# A nanobody against a YbjN domain-containing protein

The starting design was a nanobody (VHH) that sat against the strands and neighboring loops of its target, a YbjN domain-containing protein, using all three CDRs and part of its framework.

Target sequence: MQPLQTYYDMIDNIIRGFGVDPAACKNAETPGQWNLKKGSAPVWIDVWKLQDQEYGYFQVMAPICQIPVNNQHIFTKDLLEINHSLYGVSFTIFKDWAYLKMIRELDGLDQSEATAMINRIGNYADEYDDKLKQKYGLATAERG

Starting nanobody: EVQLVESGGGLVQAGGSLRLSCVASGITYDLIYMAWYRQPPGNERDWVATIFGDRTNYADSVKGRFTVSRDNAKNTLYLQMNSLEPEDTATYYCWDRFNQIWGQGTLVTVSS

Predicted complex (target, then binder):
Amino acid sequence: MQPLQTYYDMIDNIIRGFGVDPAACKNAETPGQWNLKKGSAPVWIDVWKLQDQEYGYFQVMAPICQIPVNNQHIFTKDLLEINHSLYGVSFTIFKDWAYLKMIRELDGLDQSEATAMINRIGNYADEYDDKLKQKYGLATAERG
Amino acid sequence: EVQLVESGGGLVQAGGSLRLSCVASGITYDLIYMAWYRQPPGNERDWVATIFGDRTNYADSVKGRFTVSRDNAKNTLYLQMNSLEPEDTATYYCWDRFNQIWGQGTLVTVSS
């Protein structure tokens, strides 16, 4: 197991590789947290250790849209069917919102793999924000 | 507009307990990712605790003494602080990641 700082530095390097200042993506008081955007889609990156565990985790998540008022079973089945075609990423639901999410252990994570997962979440979020909004007439996680 | 208002701070004796609240108004989103921070007098703001979905995480200095929880029906984040120490004296802030906003803070003073 590497110290968490090793993975913080890895994520900072990835963000620099996108042409973005990592400091602009952080709450300086919260280690292991980055806030990015792909188009209008927010992307949350987290590196953390589960309390009372020896394992750390890499997590990328994007809020996508509210769950529709009507036809919720059709919407949720649609998300499950979309998940079948996604690479290492899944739609999830928490309360009234749908999110794209991936999580894995930090052990064995390299920079190219982390970069791929961040890009996938960003691209899927940007794509499905529009598609689901159009199909179900939904509010999105746009900021402004 | 989204606003966060903390309350529940005050003067408490060492070994005592307090429960802080952070009420979110103007919310159109779930409070999926919220956190508590504190700023001791003359010092920088430090992370205290995070709640993210069903998971909680704590700074080492407060682990076992503080508990973060959430009541989504009331749009309220809580921080239960037990076994308070003078070193816990600080202004406590809540933070909402979804909107990236801070509350105004509530002062906790722990006397010897």

Nothing here was measured: every structure and every outcome was computed. Residues are numbered sequentially along each chain, not by an antibody scheme.

In CDR1, Tyr29 and Asp30 lay against target Trp97, while Ile32 met target Trp44, Phe94 and Tyr99. From CDR2, Phe52 rested on target Met61 and Arg55 on target Trp48. In CDR3, Arg97 formed a salt bridge with target Asp46, and Phe98 leaned on target Trp44, Pro63 and Trp97. Each mutant was made from, and compared with, the best design up to that point, which we will call the template.

## CDR3 and CDR2 along the target's strands

We begin with Arg97Thr, which was expected to be a much weaker binder. Besides pairing with target Asp46, the arginine had lain against target Gln33 and Trp44 and hydrogen-bonded to target Asn35 and the backbone of Trp34 and Ile45. With threonine, the nanobody could not be placed reliably. A short, neutral side chain presumably could neither reach those partners nor complement the acid.

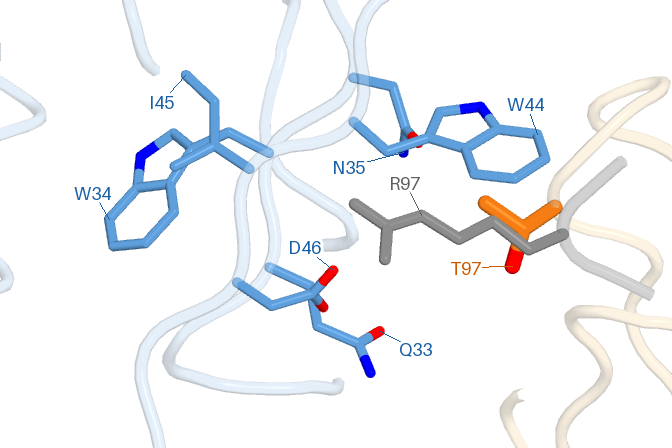
Arg97Thr, with the old side chain in gray, the new one in orange, and target residues including Trp34, Asn35, Ile45 and Asp46 in blue. These views use one predicted model apiece and draw its polar contacts as dashes; some don't hold up in repeat predictions, and the text doesn't count them.

Phe52Leu and Asn57Leu, together in CDR2, gave a mutant expected to be a much stronger binder. Position 52 gave up target Met61 and only grazed target Trp48 and Gln59, while position 57 went from brushing target Lys49 and Gln51 to resting on Trp48. Elsewhere, binder Tyr29 gained contact with target Trp44 and Pro63. Leucine suits an aromatic surface, but neither replacement was tested alone, so the credit cannot be divided. Both entered the template.

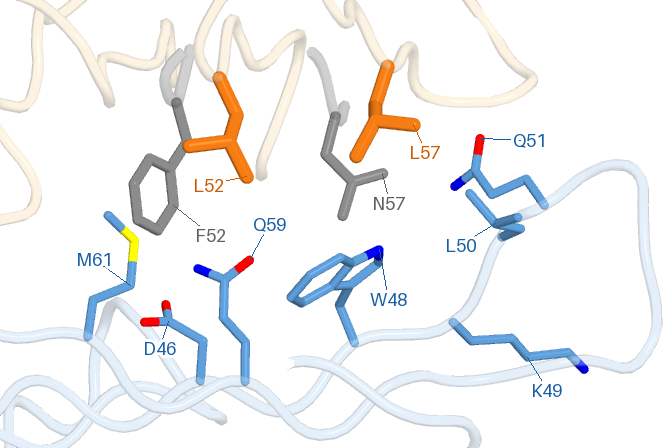
Phe52Leu and Asn57Leu, with target residues including Trp48, Gln51, Gln59 and Met61.

## CDR1 at the target's Lys95–Asp96 loop

With Asp30Arg, the nanobody was expected to be a far weaker binder. The aspartate had nestled against target Phe94, Lys95 and Asp96, hydrogen-bonding to the backbone of Asp96 despite their like charges. You might think reversing the charge would help, yet arginine yielded no dependable pose. The fit to this loop may have mattered more than the repulsion.

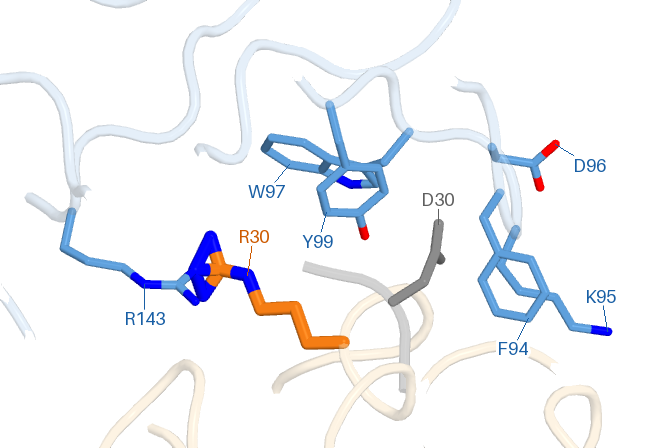
Asp30Arg, with target residues including Phe94, Lys95, Asp96 and Trp97.

Asp30Trp, at the same position, was expected to be a weaker binder. Tryptophan stayed against target Lys95 and Asp96 and hydrogen-bonded to the latter, but the backbone bond and the contact with target Phe94 were gone. Both results suggest that a compact side chain suited this loop, and the template kept Asp30.

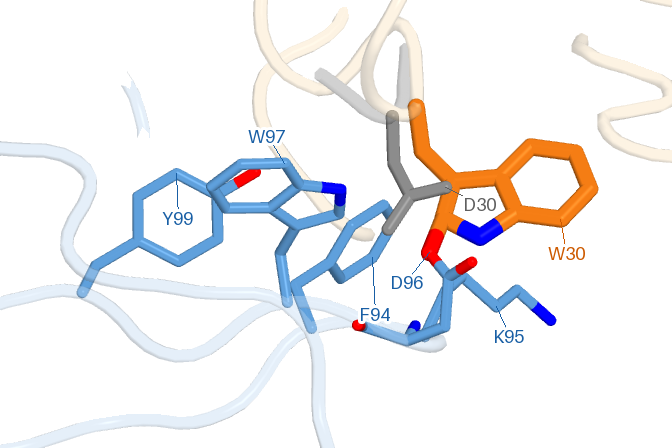
Asp30Trp beside target Phe94, Lys95, Asp96, Trp97 and Tyr99.

## Around target Asp46 and Phe94

The CDR2 mutant carrying Leu52Asp and Tyr58Val was expected to be a much weaker binder. Valine skimmed target Gln51 as tyrosine had, but position 52 traded its light contacts for a negative charge near target Asp46. The nanobody shifted, and its Tyr29 lost target Trp44 and Pro63. Repulsion between the acids is a plausible cause, though the pairing leaves that unproven.

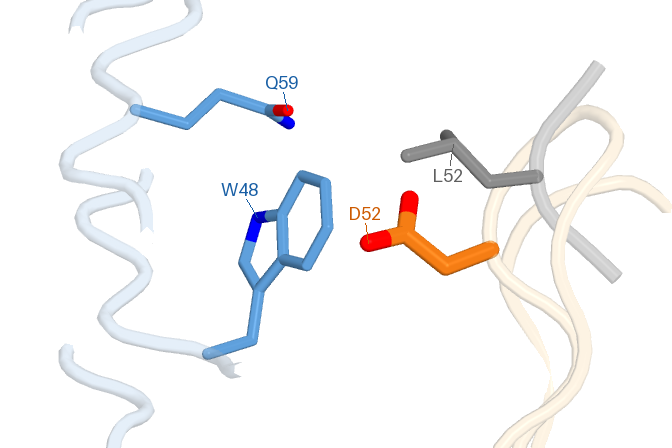
Leu52Asp, shown with target Trp48 and Gln59.

Two CDR1 replacements, Tyr29Trp and Tyr33Trp, together were expected to make a far weaker binder. Tyr29 had fitted against target Trp44, Pro63 and Trp97, and Tyr33 had hydrogen-bonded to target Asp46. No trustworthy arrangement emerged for the mutant. Extra bulk or a missing hydroxyl could have been responsible, at either position.

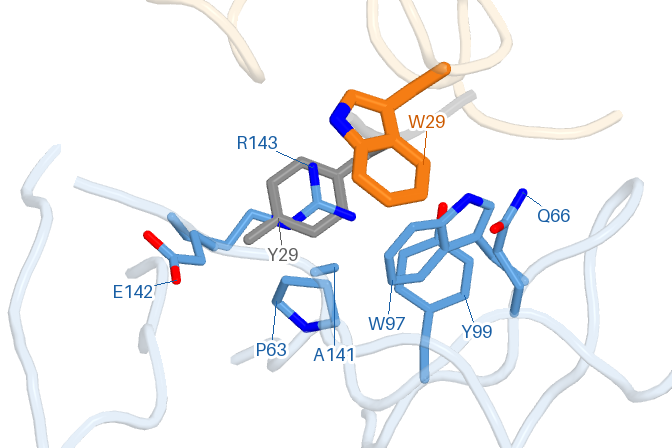
Tyr29Trp among target residues including Pro63, Trp97 and Tyr99.

Gly53Ser, in CDR2, was expected to be a stronger binder, and it became the template. Glycine had only brushed target Phe94, and serine held no consistent target contact, so direct contacts do not explain the gain. Binder Asp30, however, picked up hydrogen bonding to target Tyr99 and contact with target Trp97. Serine is less flexible than glycine and may have helped the loops settle.

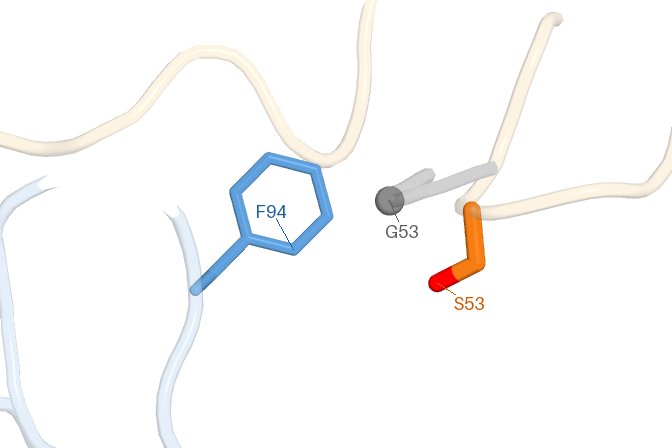
Gly53Ser, shown with target Phe94.

## The aromatic surface around target Trp44

Combining Tyr29Asp in CDR1 with Arg97Phe in CDR3 produced what was expected to be a much weaker binder. The mutant lacked both the ring that had covered target Trp44, Pro63 and Trp97 and the arginine that had paired with target Asp46, and its position on the target was uncertain. Either loss might have been enough.

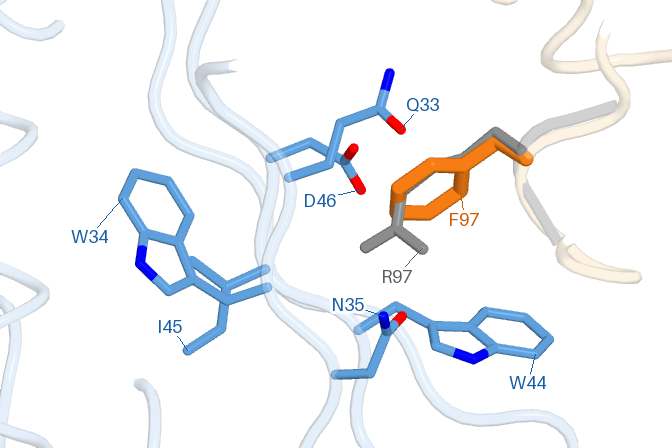
Arg97Phe, laid onto the earlier design's pose, with target residues including Asn35, Trp44 and Asp46.

On its own, Tyr29Asn was expected to be a far weaker binder. Where tyrosine had spanned target Trp44, Pro63 and Trp97, asparagine found no lasting partner, and the neighboring binder Asp30 lost its backbone hydrogen bond to target Tyr99. A small polar amide was probably a poor substitute for a broad ring on this largely nonpolar surface.

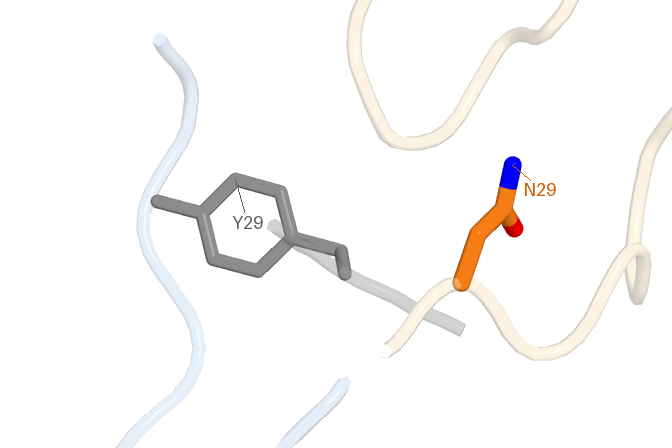
Tyr29Asn, with the old binder laid onto the new pose and no target residue near enough to be drawn.

In CDR3, Phe98Ile was expected to give a much weaker binder. Phenylalanine had touched both target Trp44 and Met61, whereas isoleucine reached only Trp44, and binder Asp30 lost some of its hold too. Being hydrophobic was apparently not enough here; the reach and flat shape of the ring seemed to count.

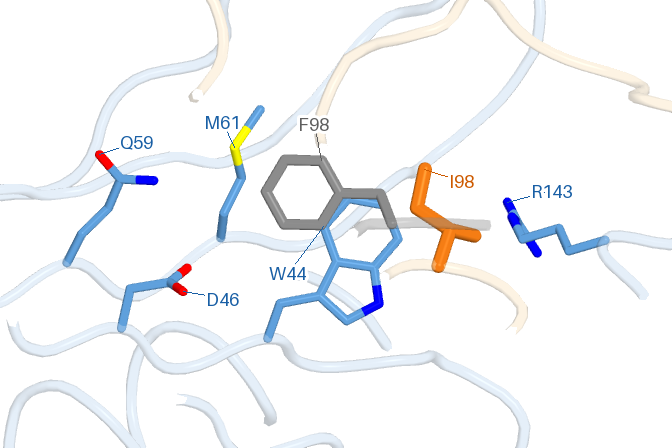
Phe98Ile, with target residues including Trp44 and Met61.

## The edges of the interface

Arg55Glu, a charge reversal in CDR2, was expected to be a weaker binder. Both side chains rested on target Leu50, so the local contact does not explain it. Farther off, binder Asp30 and Tyr33 lost hydrogen bonds to target Tyr99 and Gln33, respectively. An added acid may have been unwelcome on a target face that carries Asp46 and Asp52.

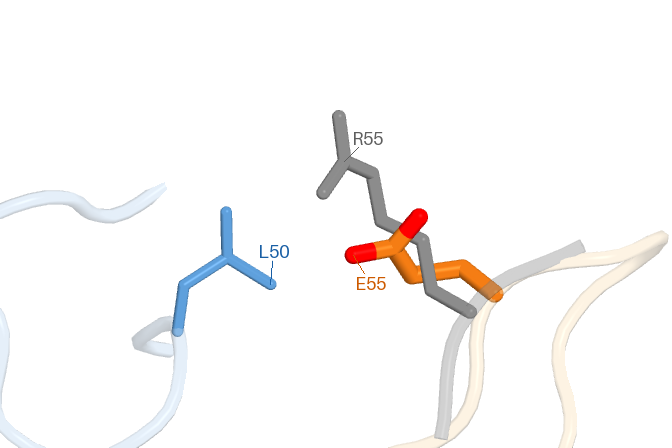
Arg55Glu next to target Leu50.

With Leu31Ile in CDR1 and Trp95Phe in CDR3, we had a mutant expected to be a much weaker binder. Leu31 had scarcely reached target Phe94, while Trp95 had lain on target Thr30 and hydrogen-bonded to target Gln33. The mutant had no reliable placement. Phenylalanine lacks the indole NH for such a bond, but a branched isoleucine could also have disturbed CDR1.

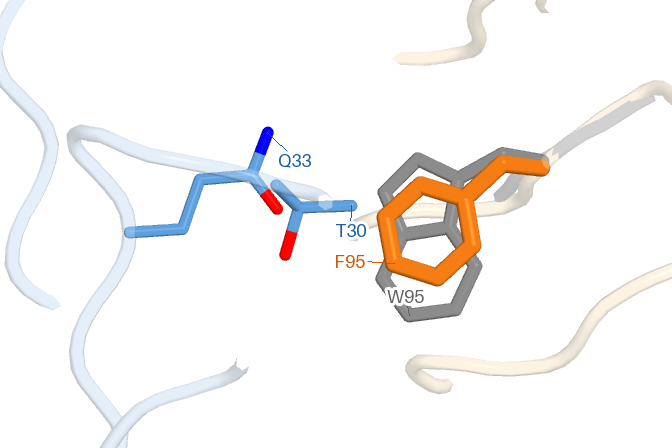
Trp95Phe, laid onto the earlier design's pose, with target Thr30 and Gln33.

Thr28Leu, in CDR1, was expected to be a comparable binder and was not carried forward. Threonine and leucine both hydrogen-bonded to target Trp97 through their own backbone, which probably explains why the side chain made little difference.

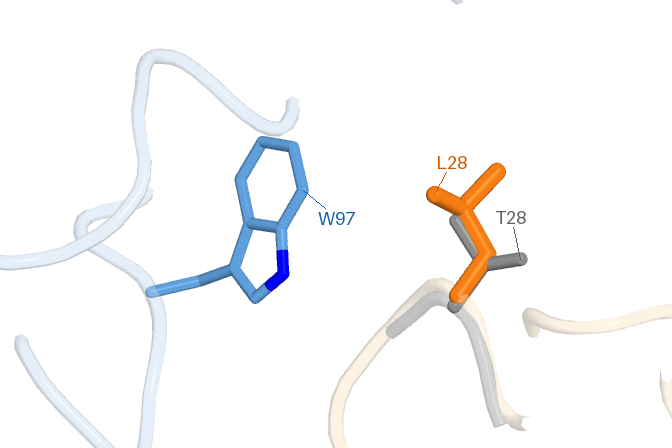
Thr28Leu beside target Trp97.

## The CDRs across the target's strand face

The CDR1 mutant Ile32Met was expected to be a stronger binder. Methionine kept isoleucine's contacts with target Phe94 and Tyr99 and also reached target Met61, probably because its chain is longer and more flexible. Binder Ile27, Tyr29 and Ser53 gained contact with target Trp97, Tyr99 and Phe94, respectively, although binder Thr28 and Asp30 lost hydrogen bonds to Trp97. Met32 joined the template.

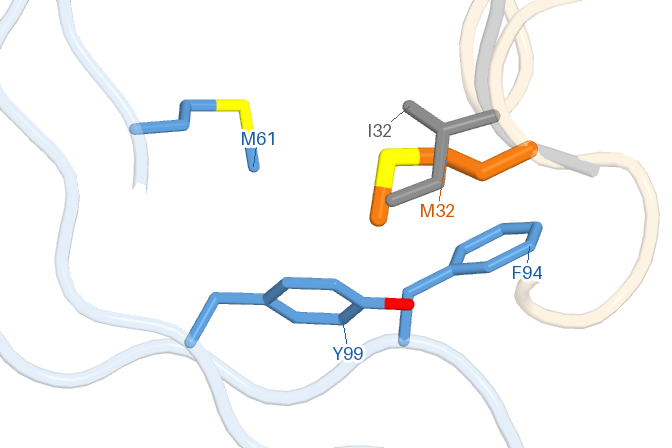
Ile32Met with target Met61, Phe94 and Tyr99.

Ala59Asp in CDR2, paired with Phe98Tyr in CDR3, was expected to make a far weaker binder. Position 59 still only grazed target Gln51, and tyrosine kept phenylalanine's contacts with target Asn35, Trp44 and Met61. Binder Ile27 and Tyr29 lost their newly gained contacts, but nothing at the replaced positions accounts for so large a drop.

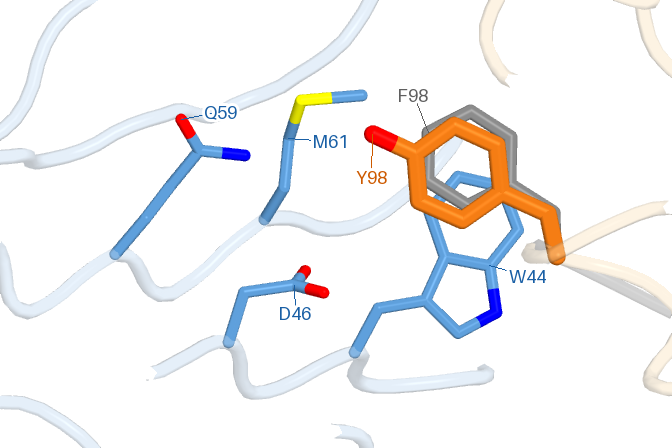
Phe98Tyr with target Trp44, Asp46, Gln59 and Met61.

Arg97Leu, in CDR3, was expected to be a much weaker binder. Leucine could supply neither the salt bridge to target Asp46 nor side-chain hydrogen bonds to target Trp34, Asn35 and Ile45, and no convincing pose was found. As with threonine and phenylalanine here, the likely problem was the loss of a long, positively charged hydrogen-bond donor.

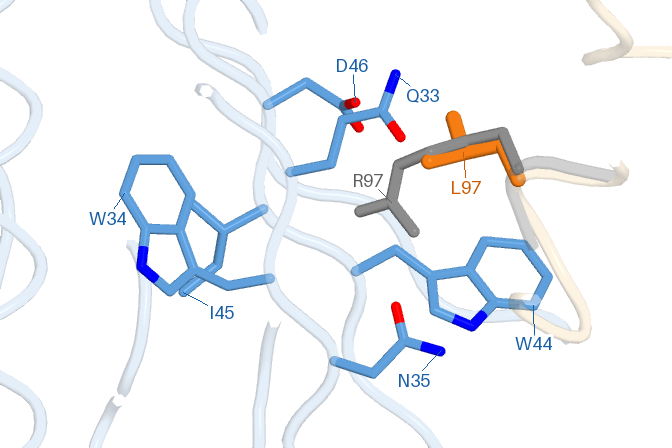
Arg97Leu, laid onto the earlier design's pose, with target residues including Trp34, Asn35, Ile45 and Asp46.

When Tyr29Asn in CDR1 came with Leu57Gln in CDR2, the result was expected to be a far weaker binder. This time asparagine touched target Trp97 and hydrogen-bonded to target Tyr99, but it again missed target Trp44 and Pro63. Leucine had brushed target Gln51, and glutamine made only glancing contacts from target Trp48 to Gln51. Given the earlier single mutant, losing the ring may have been sufficient.

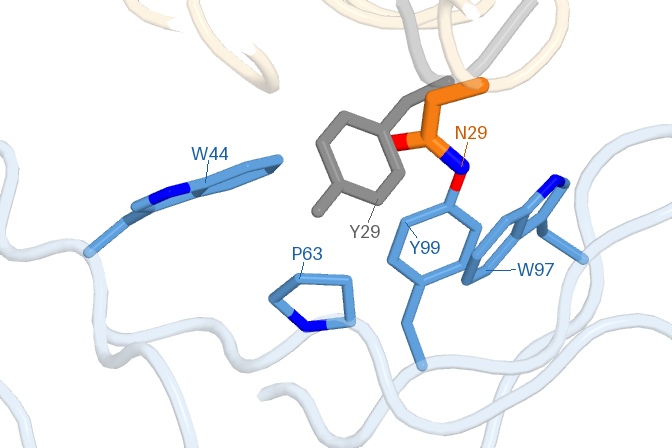
Tyr29Asn with target Trp44, Pro63, Trp97 and Tyr99.

Ile27Val with Tyr33Leu, both in CDR1, was expected to be a much weaker binder. The shorter valine no longer held target Trp97, and position 33 exchanged its hydrogen bond to target Asp46 for nonpolar contact with target Trp44. That new contact apparently did not make up for the losses, and the two effects cannot be separated.

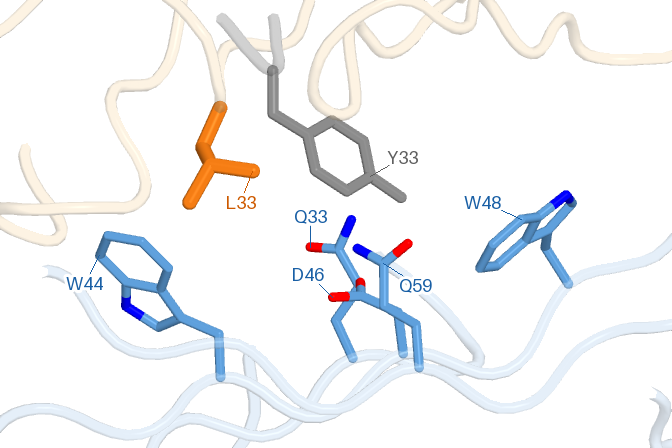
Tyr33Leu, with target residues including Gln33, Trp44 and Asp46.

## The whole interface

The best design overall carried Phe52Leu, Asn57Leu, Gly53Ser and Ile32Met. It was expected to be a much stronger binder than the start, and its interface was predicted with confidence.

Final nanobody: EVQLVESGGGLVQAGGSLRLSCVASGITYDLMYMAWYRQPPGNERDWVATILSDRTLYADSVKGRFTVSRDNAKNTLYLQMNSLEPEDTATYYCWDRFNQIWGQGTLVTVSS

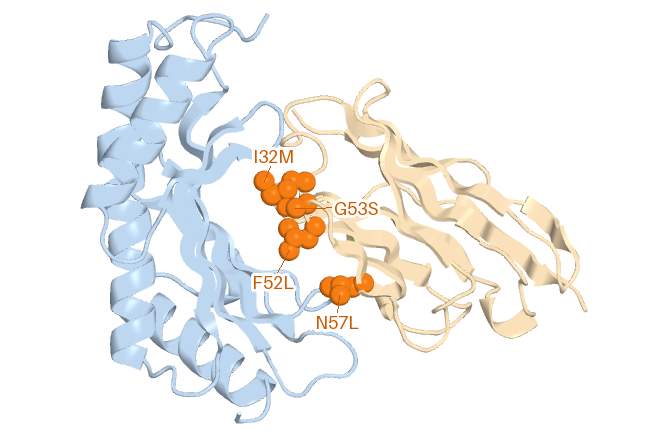
The final complex, with the target in pale blue, the binder in pale orange and the side chains that differ from the start as orange spheres.

So what did this target want? The predictions most clearly favored an arginine at binder position 97, to meet target Asp46 and the nearby backbone, and aromatic rings at binder positions 29 and 98, to cover the surface around target Trp44. They also favored a compact aspartate at 30 against the target's Lys95–Asp96 loop, a flexible hydrophobic methionine at 32, serine over glycine at 53, and arginine over glutamate at 55. Support for the binder's Leu52, Leu57, Tyr33 and Trp95 came only from paired replacements.

The predictions argued against removing binder Arg97, swapping the rings at 29 or 98 for smaller side chains, and putting bulky residues at 30. More tentatively, they disfavored new acids in CDR2, where the target presents acids of its own.